Edits to a minibinder against Vibrionaceae MutT

The target is the DNA mismatch repair protein MutT from Vibrionaceae.

Target sequence: MGPRISVRAVFYNQDHILLCKHQDERGFWYITPGGGVEHGETLEDTFHRELMEEIGLKATMGDVLCIRDLISDRSPTPYLPEHFHQIEIFVEGKTPNFINTASKLDPAQIGYEWVPLERLDNILFFPAELVEMFKNREFSTIYQGHKL

Starting binder sequence: SKEEDIKFVISFLKSFLDILDQIPSDELDQAKFYSEMSLKTIEKDGEKISRRRLRNLPRFLVKRYQPMIAKLSPELGERVLKLGEEAEEHFSR

Predicted structure:
Amino acid sequence: MGPRISVRAVFYNQDHILLCKHQDERGFWYITPGGGVEHGETLEDTFHRELMEEIGLKATMGDVLCIRDLISDRSPTPYLPEHFHQIEIFVEGKTPNFINTASKLDPAQIGYEWVPLERLDNILFFPAELVEMFKNREFSTIYQGHKL
Amino acid sequence: SKEEDIKFVISFLKSFLDILDQIPSDELDQAKFYSEMSLKTIEKDGEKISRRRLRNLPRFLVKRYQPMIAKLSPELGERVLKLGEEAEEHFSR
Repeated sequence: MGPRISVRAVFYNQDHILLCKHQDERGFWYITPGGGVEHGETLEDTFHRELMEEIGLKATMGDVLCIRDLISDRSPTPYLPEHFHQIEIFVEGKTPNFINTASKLDPAQIGYEWVPLERLDNILFFPAELVEMFKNREFSTIYQGHKL
Repeated sequence: SKEEDIKFVISFLKSFLDILDQIPSDELDQAKFYSEMSLKTIEKDGEKISRRRLRNLPRFLVKRYQPMIAKLSPELGERVLKLGEEAEEHFSR
């Protein structure tokens, strides 16, 4: 009905970024860990719940880094269904403590890894439209809108 | 027609992938993976994708990857520009 809101956690360690790896019949892709806000949750509640579910990770949520609109009807990405609309809120993740147990994985998720920032141009990374910002760690403009 | 648009974009993606295959560099792996994922999606579900989105895909690929291709091969970079022009012409009809 209305747009989804998602929280995406951005963890850097030296020149690496933490990404979840996904796969289906179309190939492999990488996204930041996170997921949709549920009724009654703050962004921080979502951050903690999704990190534990996806990668068994406890961490501290930092500041909002950026916000973007993901609107499939206006996007070049054909893999999303028509009328998909998500507001993605990217937040800094700090002090990651992996406890080695993921409790609930998305169907396509097959793992997670620290990926060198220099490799972001060599993988299918989402948000693809913001790859230079993530690669250069430059978050001076919070609202990114819908990028092509 | 939608059929013509789908056929055009599939042909565009195949030509673009052929160009990428001629460049022996892993710097274009992202372009290849994105193009392959898009091709498989459009072959399966192209009828469900609006004309606007079908038009935007070639624009995105050219804007994002043509500079990288041109840096590695000026000749192939020029071919990508020509593919982009063909896409603009197709969707202007």

All structures and outcomes described here are computed predictions, and none has been checked by experiment.

Modeling suggests that, upon the edit I42L, the binder loses affinity for the target. In the binder's second helix, I42 rests against P78 in a target loop. Leucine is the same size but branches differently, which may matter here. The mutant has no reliable predicted pose, however, so contacts cannot show the cause.

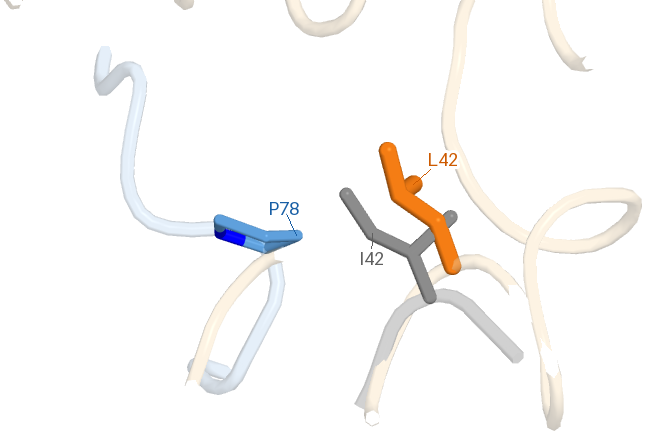
The I42L edit beside target P78, with the old side chain in gray, the new one in orange and the target in blue. Each close-up shows one of several predicted models, with close polar atoms joined by dashes; the description keeps to bonds found in a majority of the models.

The edit D26T is predicted to be unfavorable. D26 lies in a binder loop and hydrogen-bonds through its backbone to target N122. Threonine removes a negative charge and adds a branch near the backbone, but this mutant cannot be placed on the target with confidence, leaving the reason open.

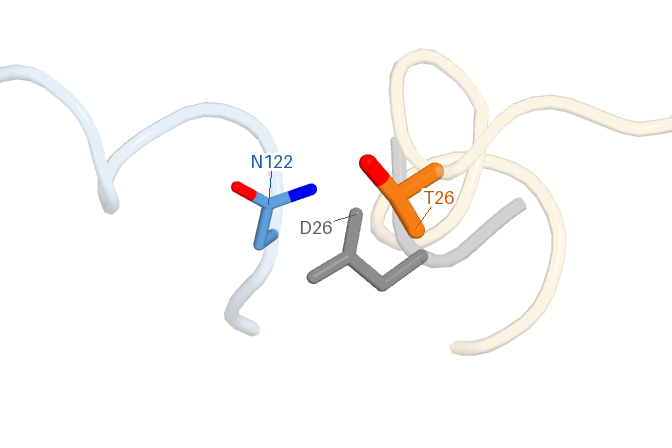
The D26T edit beside target N122.

For M37F, the prediction is an improvement. In the binder's second helix, both methionine and phenylalanine lie against target R26, W29, Y79 and L124. Since the partners are unchanged, the gain probably comes from a rigid, flat ring fitting this largely aromatic and hydrophobic patch better than a flexible chain. M37F is carried forward.

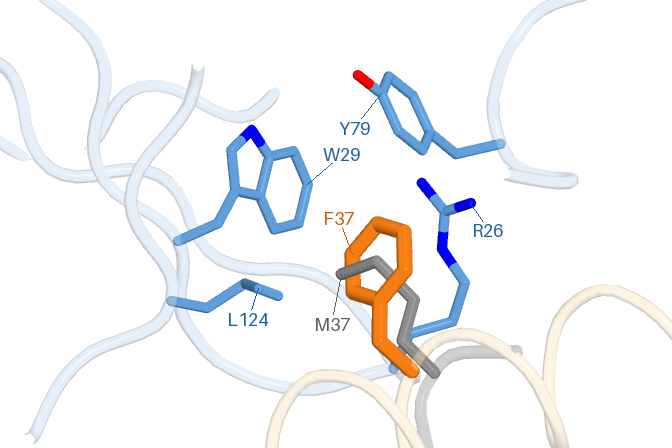
The M37F edit with target R26, W29, Y79 and L124.

Mutant F33L behaves in the model as an improved binder. One helical turn from binder F37, F33 touches target N122 and I123, whereas leucine touches only I123. A close approach between the positive charges of binder R52 and target R74 also disappears. The smaller hydrophobic side chain may let the helix settle more comfortably. F33L is kept alongside M37F.

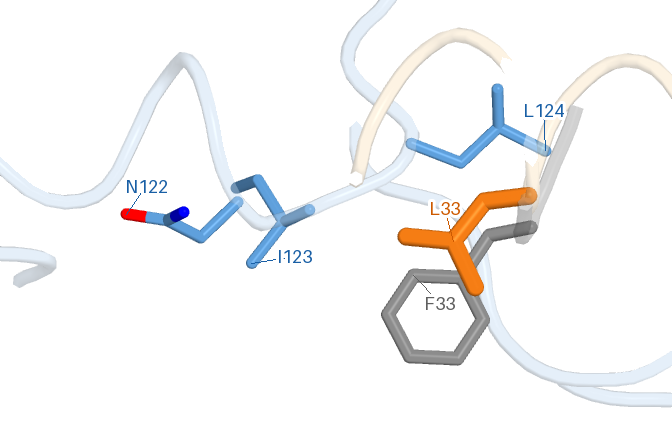
The F33L edit with target N122, I123 and L124.

Against the best design so far, the reversion F37M is predicted to give a poorer binder. Methionine retains target R26 and L124 and reaches F126, but gives up W29 and Y79. Binder L57 also leaves target P76. Hydrogen bonds gained from binder Q30 to the backbone of target L120 and I123 evidently do not compensate. The result supports a ring at position 37, and F37 stays.

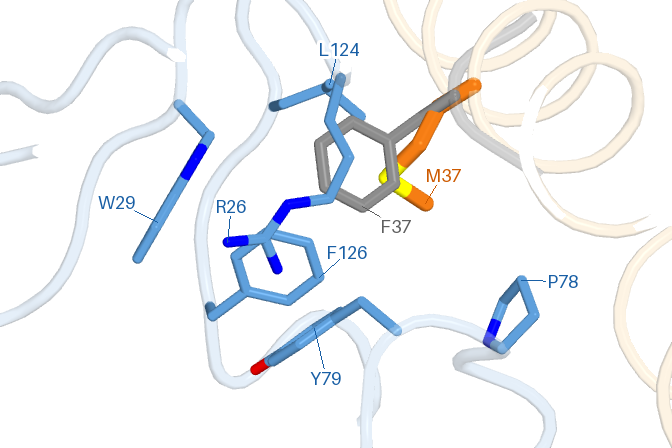
The F37M edit with target R26, W29, P78, Y79, L124 and F126.

Modeling suggests that, with I49M, the binder gains affinity. In the loop between the binder's second and third helices, isoleucine contacts target P78, while the longer, unbranched methionine lies against target E82 instead. Binder S50 loses its backbone hydrogen bond to E82, but binder Q30 regains its bonds to the backbone of target L120 and I123 and its contact with D121. The benefit may therefore reflect the seating of the whole binder as well as the local contact. I49M joins the two retained edits.

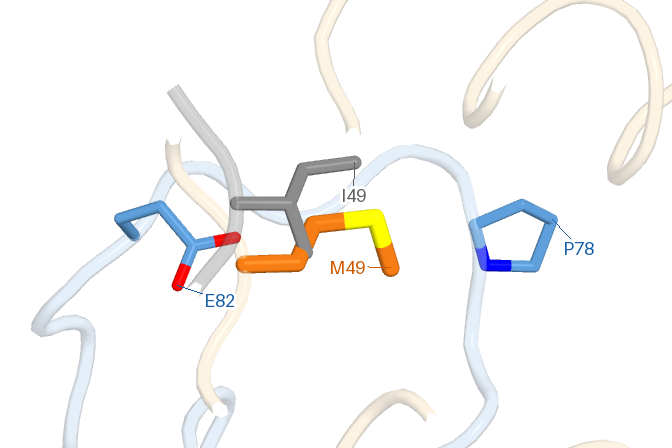
The I49M edit with target P78 and E82.

The edit D26E has essentially no predicted effect, and D26 is retained. Glutamate preserves both the negative charge and the backbone hydrogen bond to target N122. Because that bond does not use the binder's side chain, the extra length plausibly matters little.

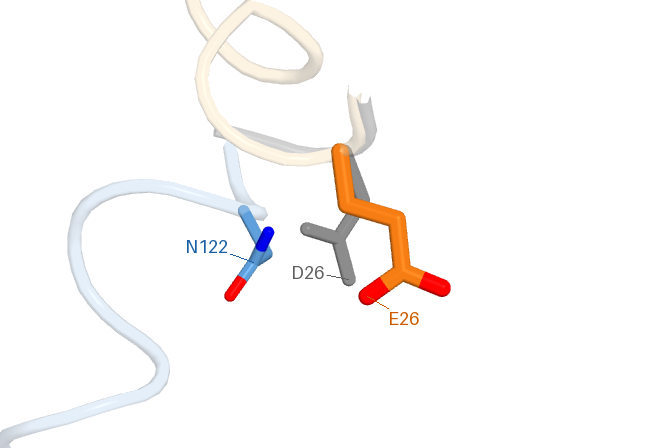
The D26E edit beside target N122.

For M49R, the computed result is a setback. Arginine keeps methionine's contact with target E82 and adds a hydrogen bond to the backbone of target P78, but forms no salt bridge with E82. Nearby, binder S50 trades its bond to the backbone of target D73 for another bond to that residue, binder R52 shifts from target R74 to D73, and binder R53 loses its bond to the backbone of target S75. The added charge may unsettle this network, and M49 stays.

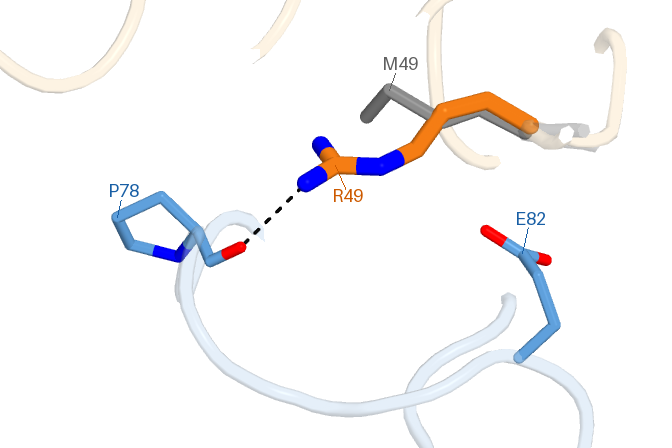
The M49R edit with target P78 and E82.

Mutant F37L is modeled as a compromised binder. Leucine keeps target R26 and P78 but misses W29, Y79 and L124, all of which phenylalanine reaches. Binder L33 picks up L124, while binder K40 and T41 lose their contact and hydrogen bond, respectively, with target R26. As with methionine, hydrophobicity without a ring appears insufficient, so F37 remains.

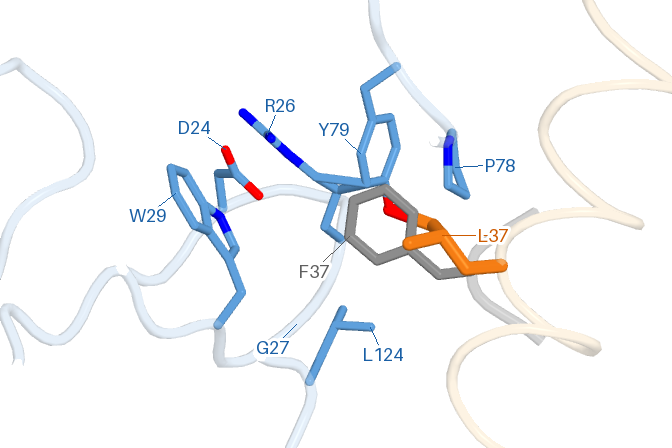
The F37L edit with target D24, R26, G27, W29, P78, Y79 and L124.

Relative to the best design so far, S38Y is predicted to leave a much poorer binder. Serine, in the binder's second helix, only grazes target P78. Tyrosine packs against that proline, but binder Y34 and F37 both lose it, and Y34 exchanges its hydrogen bond to the backbone of target P76 for one to F125. The bulky ring seems to displace well-placed neighbors. S38 is kept.

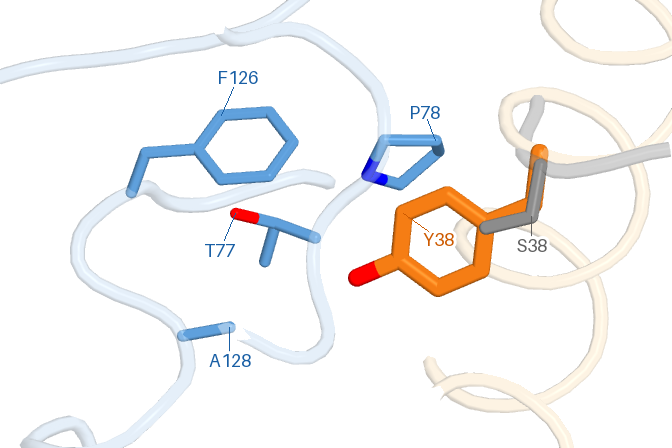
The S38Y edit with target T77, P78, F126 and A128.

Modeling suggests that, upon R52H, the binder retains about the same affinity. R52, in the binder's third helix, lies against target R74 despite their like charges. Histidine keeps the contact without that charge pairing, while binder R53 loses contact with target L80. Either the repulsion costs little or the changes offset each other. The edit is not adopted.

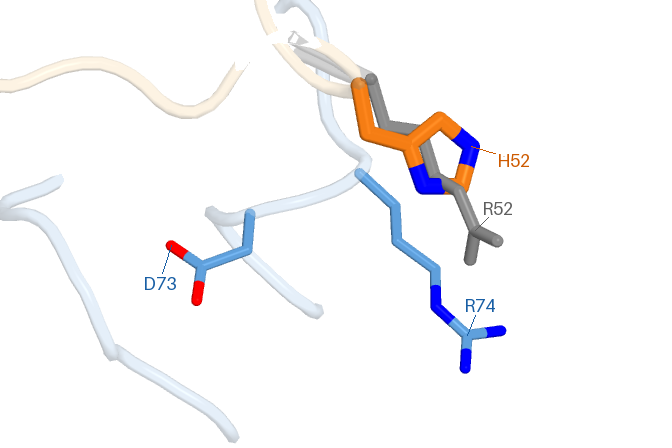
The R52H edit with target D73 and R74.

The edit L57K is predicted to be strongly unfavorable. Leucine, in the binder's third helix, rests on target P76. Lysine still touches the proline and adds a hydrogen bond to its backbone, but binder Q30 loses its links to target L120, D121 and I123. A charge at this nonpolar contact is probably costly and may shift the binder as a whole. L57 stays.

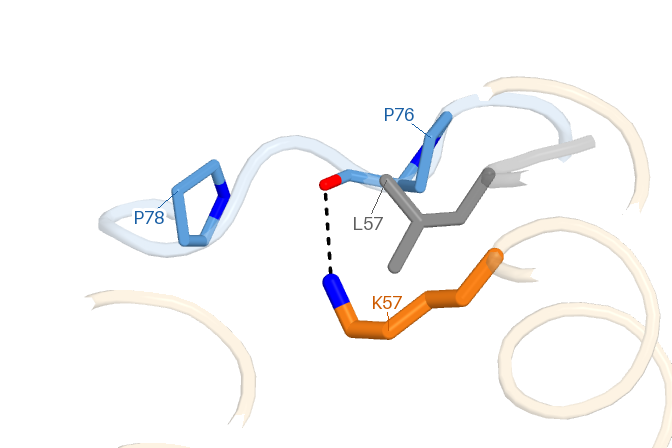
The L57K edit with target P76 and P78.

For K40V, the prediction is a setback. Lysine, in the binder's second helix, lies along target R26, and valine touches both R26 and E25. Elsewhere, binder S50 and R64 gain hydrogen bonds to target E82 and A128, respectively, while binder S50 and R53 lose bonds to target D73 and R53 leaves target L80. The local contacts do not explain the loss, although valine's low helix propensity could contribute. K40 is retained.

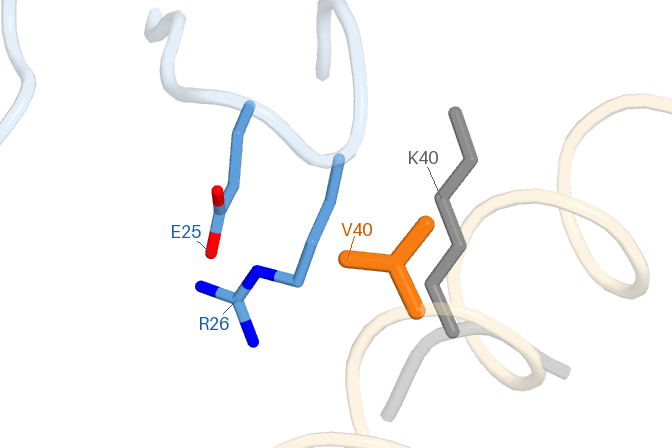
The K40V edit with target E25 and R26.

Mutant F37Y is computed to be roughly equivalent to the best design so far. Tyrosine keeps all of phenylalanine's partners, reaches target D24 and G27, and hydrogen-bonds to target D24 and R26. Binder R53, meanwhile, loses its links to target S75 and L80. The ring appears to be what matters, with the new bonds perhaps only repaying the cost of taking the hydroxyl out of water. F37 stays.

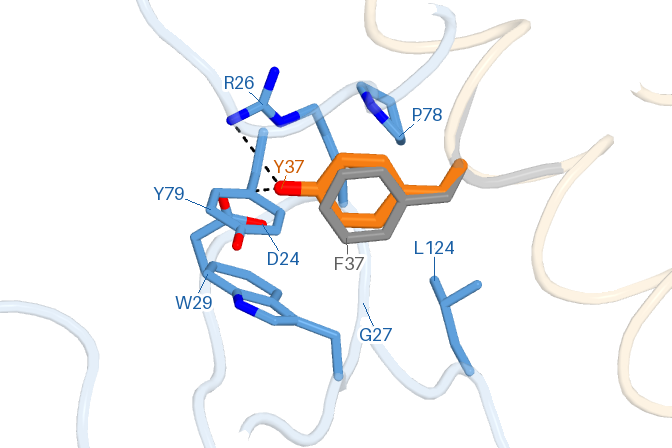
The F37Y edit with target D24, R26, G27, W29, P78, Y79 and L124.

Against the best design so far, L33R is expected to give a weaker binder. Arginine keeps leucine's contact with target I123 and bonds to the backbone of target N122, but binder D29 loses its own bond to N122 and binder Y34 leaves target A128. Together with the phenylalanine result, this suggests that position 33 suits a moderately sized nonpolar side chain. L33 is kept.

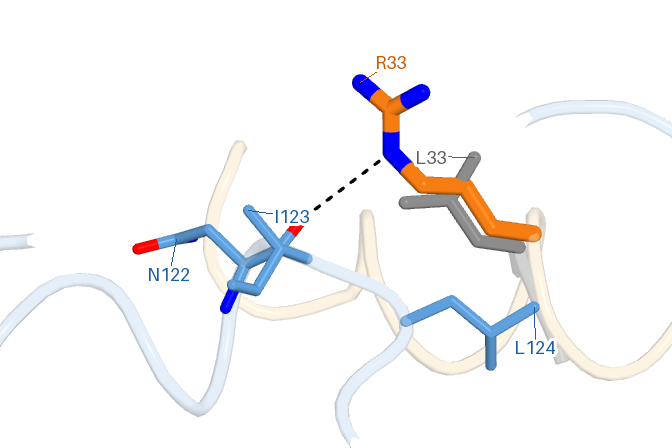
The L33R edit with target N122, I123 and L124.

The best design overall is F33L+M37F+I49M, which is predicted to bind far better than the starting design and has a confidently modeled interface.

Final binder sequence: SKEEDIKFVISFLKSFLDILDQIPSDELDQAKLYSEFSLKTIEKDGEKMSRRRLRNLPRFLVKRYQPMIAKLSPELGERVLKLGEEAEEHFSR

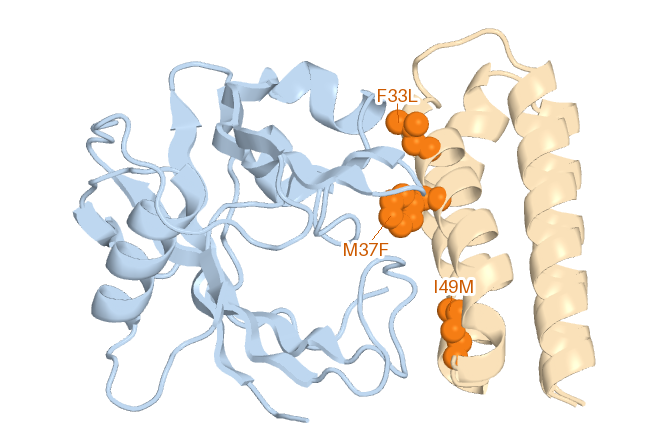
The final complex, with the target in pale blue, the binder in pale orange and the side chains that differ from the start as orange spheres.

For this target, the predictions favor an aromatic ring, phenylalanine or tyrosine, at binder position 37, against target R26, W29, P78, Y79 and L124. They favor leucine at 33 against target I123, methionine at 49 against E82, leucine at 57 on P76, and a small residue at 38, which leaves binder Y34 and F37 room to reach P78. Isoleucine at 42 and lysine at 40 are preferred to the replacements tried, for less clear reasons. Position 26 accepts either acidic residue, and 52 accepts arginine or histidine.

Polar contacts frame this core in the final model, although the residues making them were not varied. Binder Q30 bonds to the backbone of target L120 and I123, and binder R53 bonds to the backbone of target S72, S75, T77 and L80 and pairs with E82. Binder K44 forms a salt bridge with target E25, and binder R64 with target D121 and E132.

The predictions argue against a non-aromatic residue at binder position 37, bulk at 38, threonine at 26, and a positive charge at 33, 49 or 57, even when the charged side chain adds a hydrogen bond.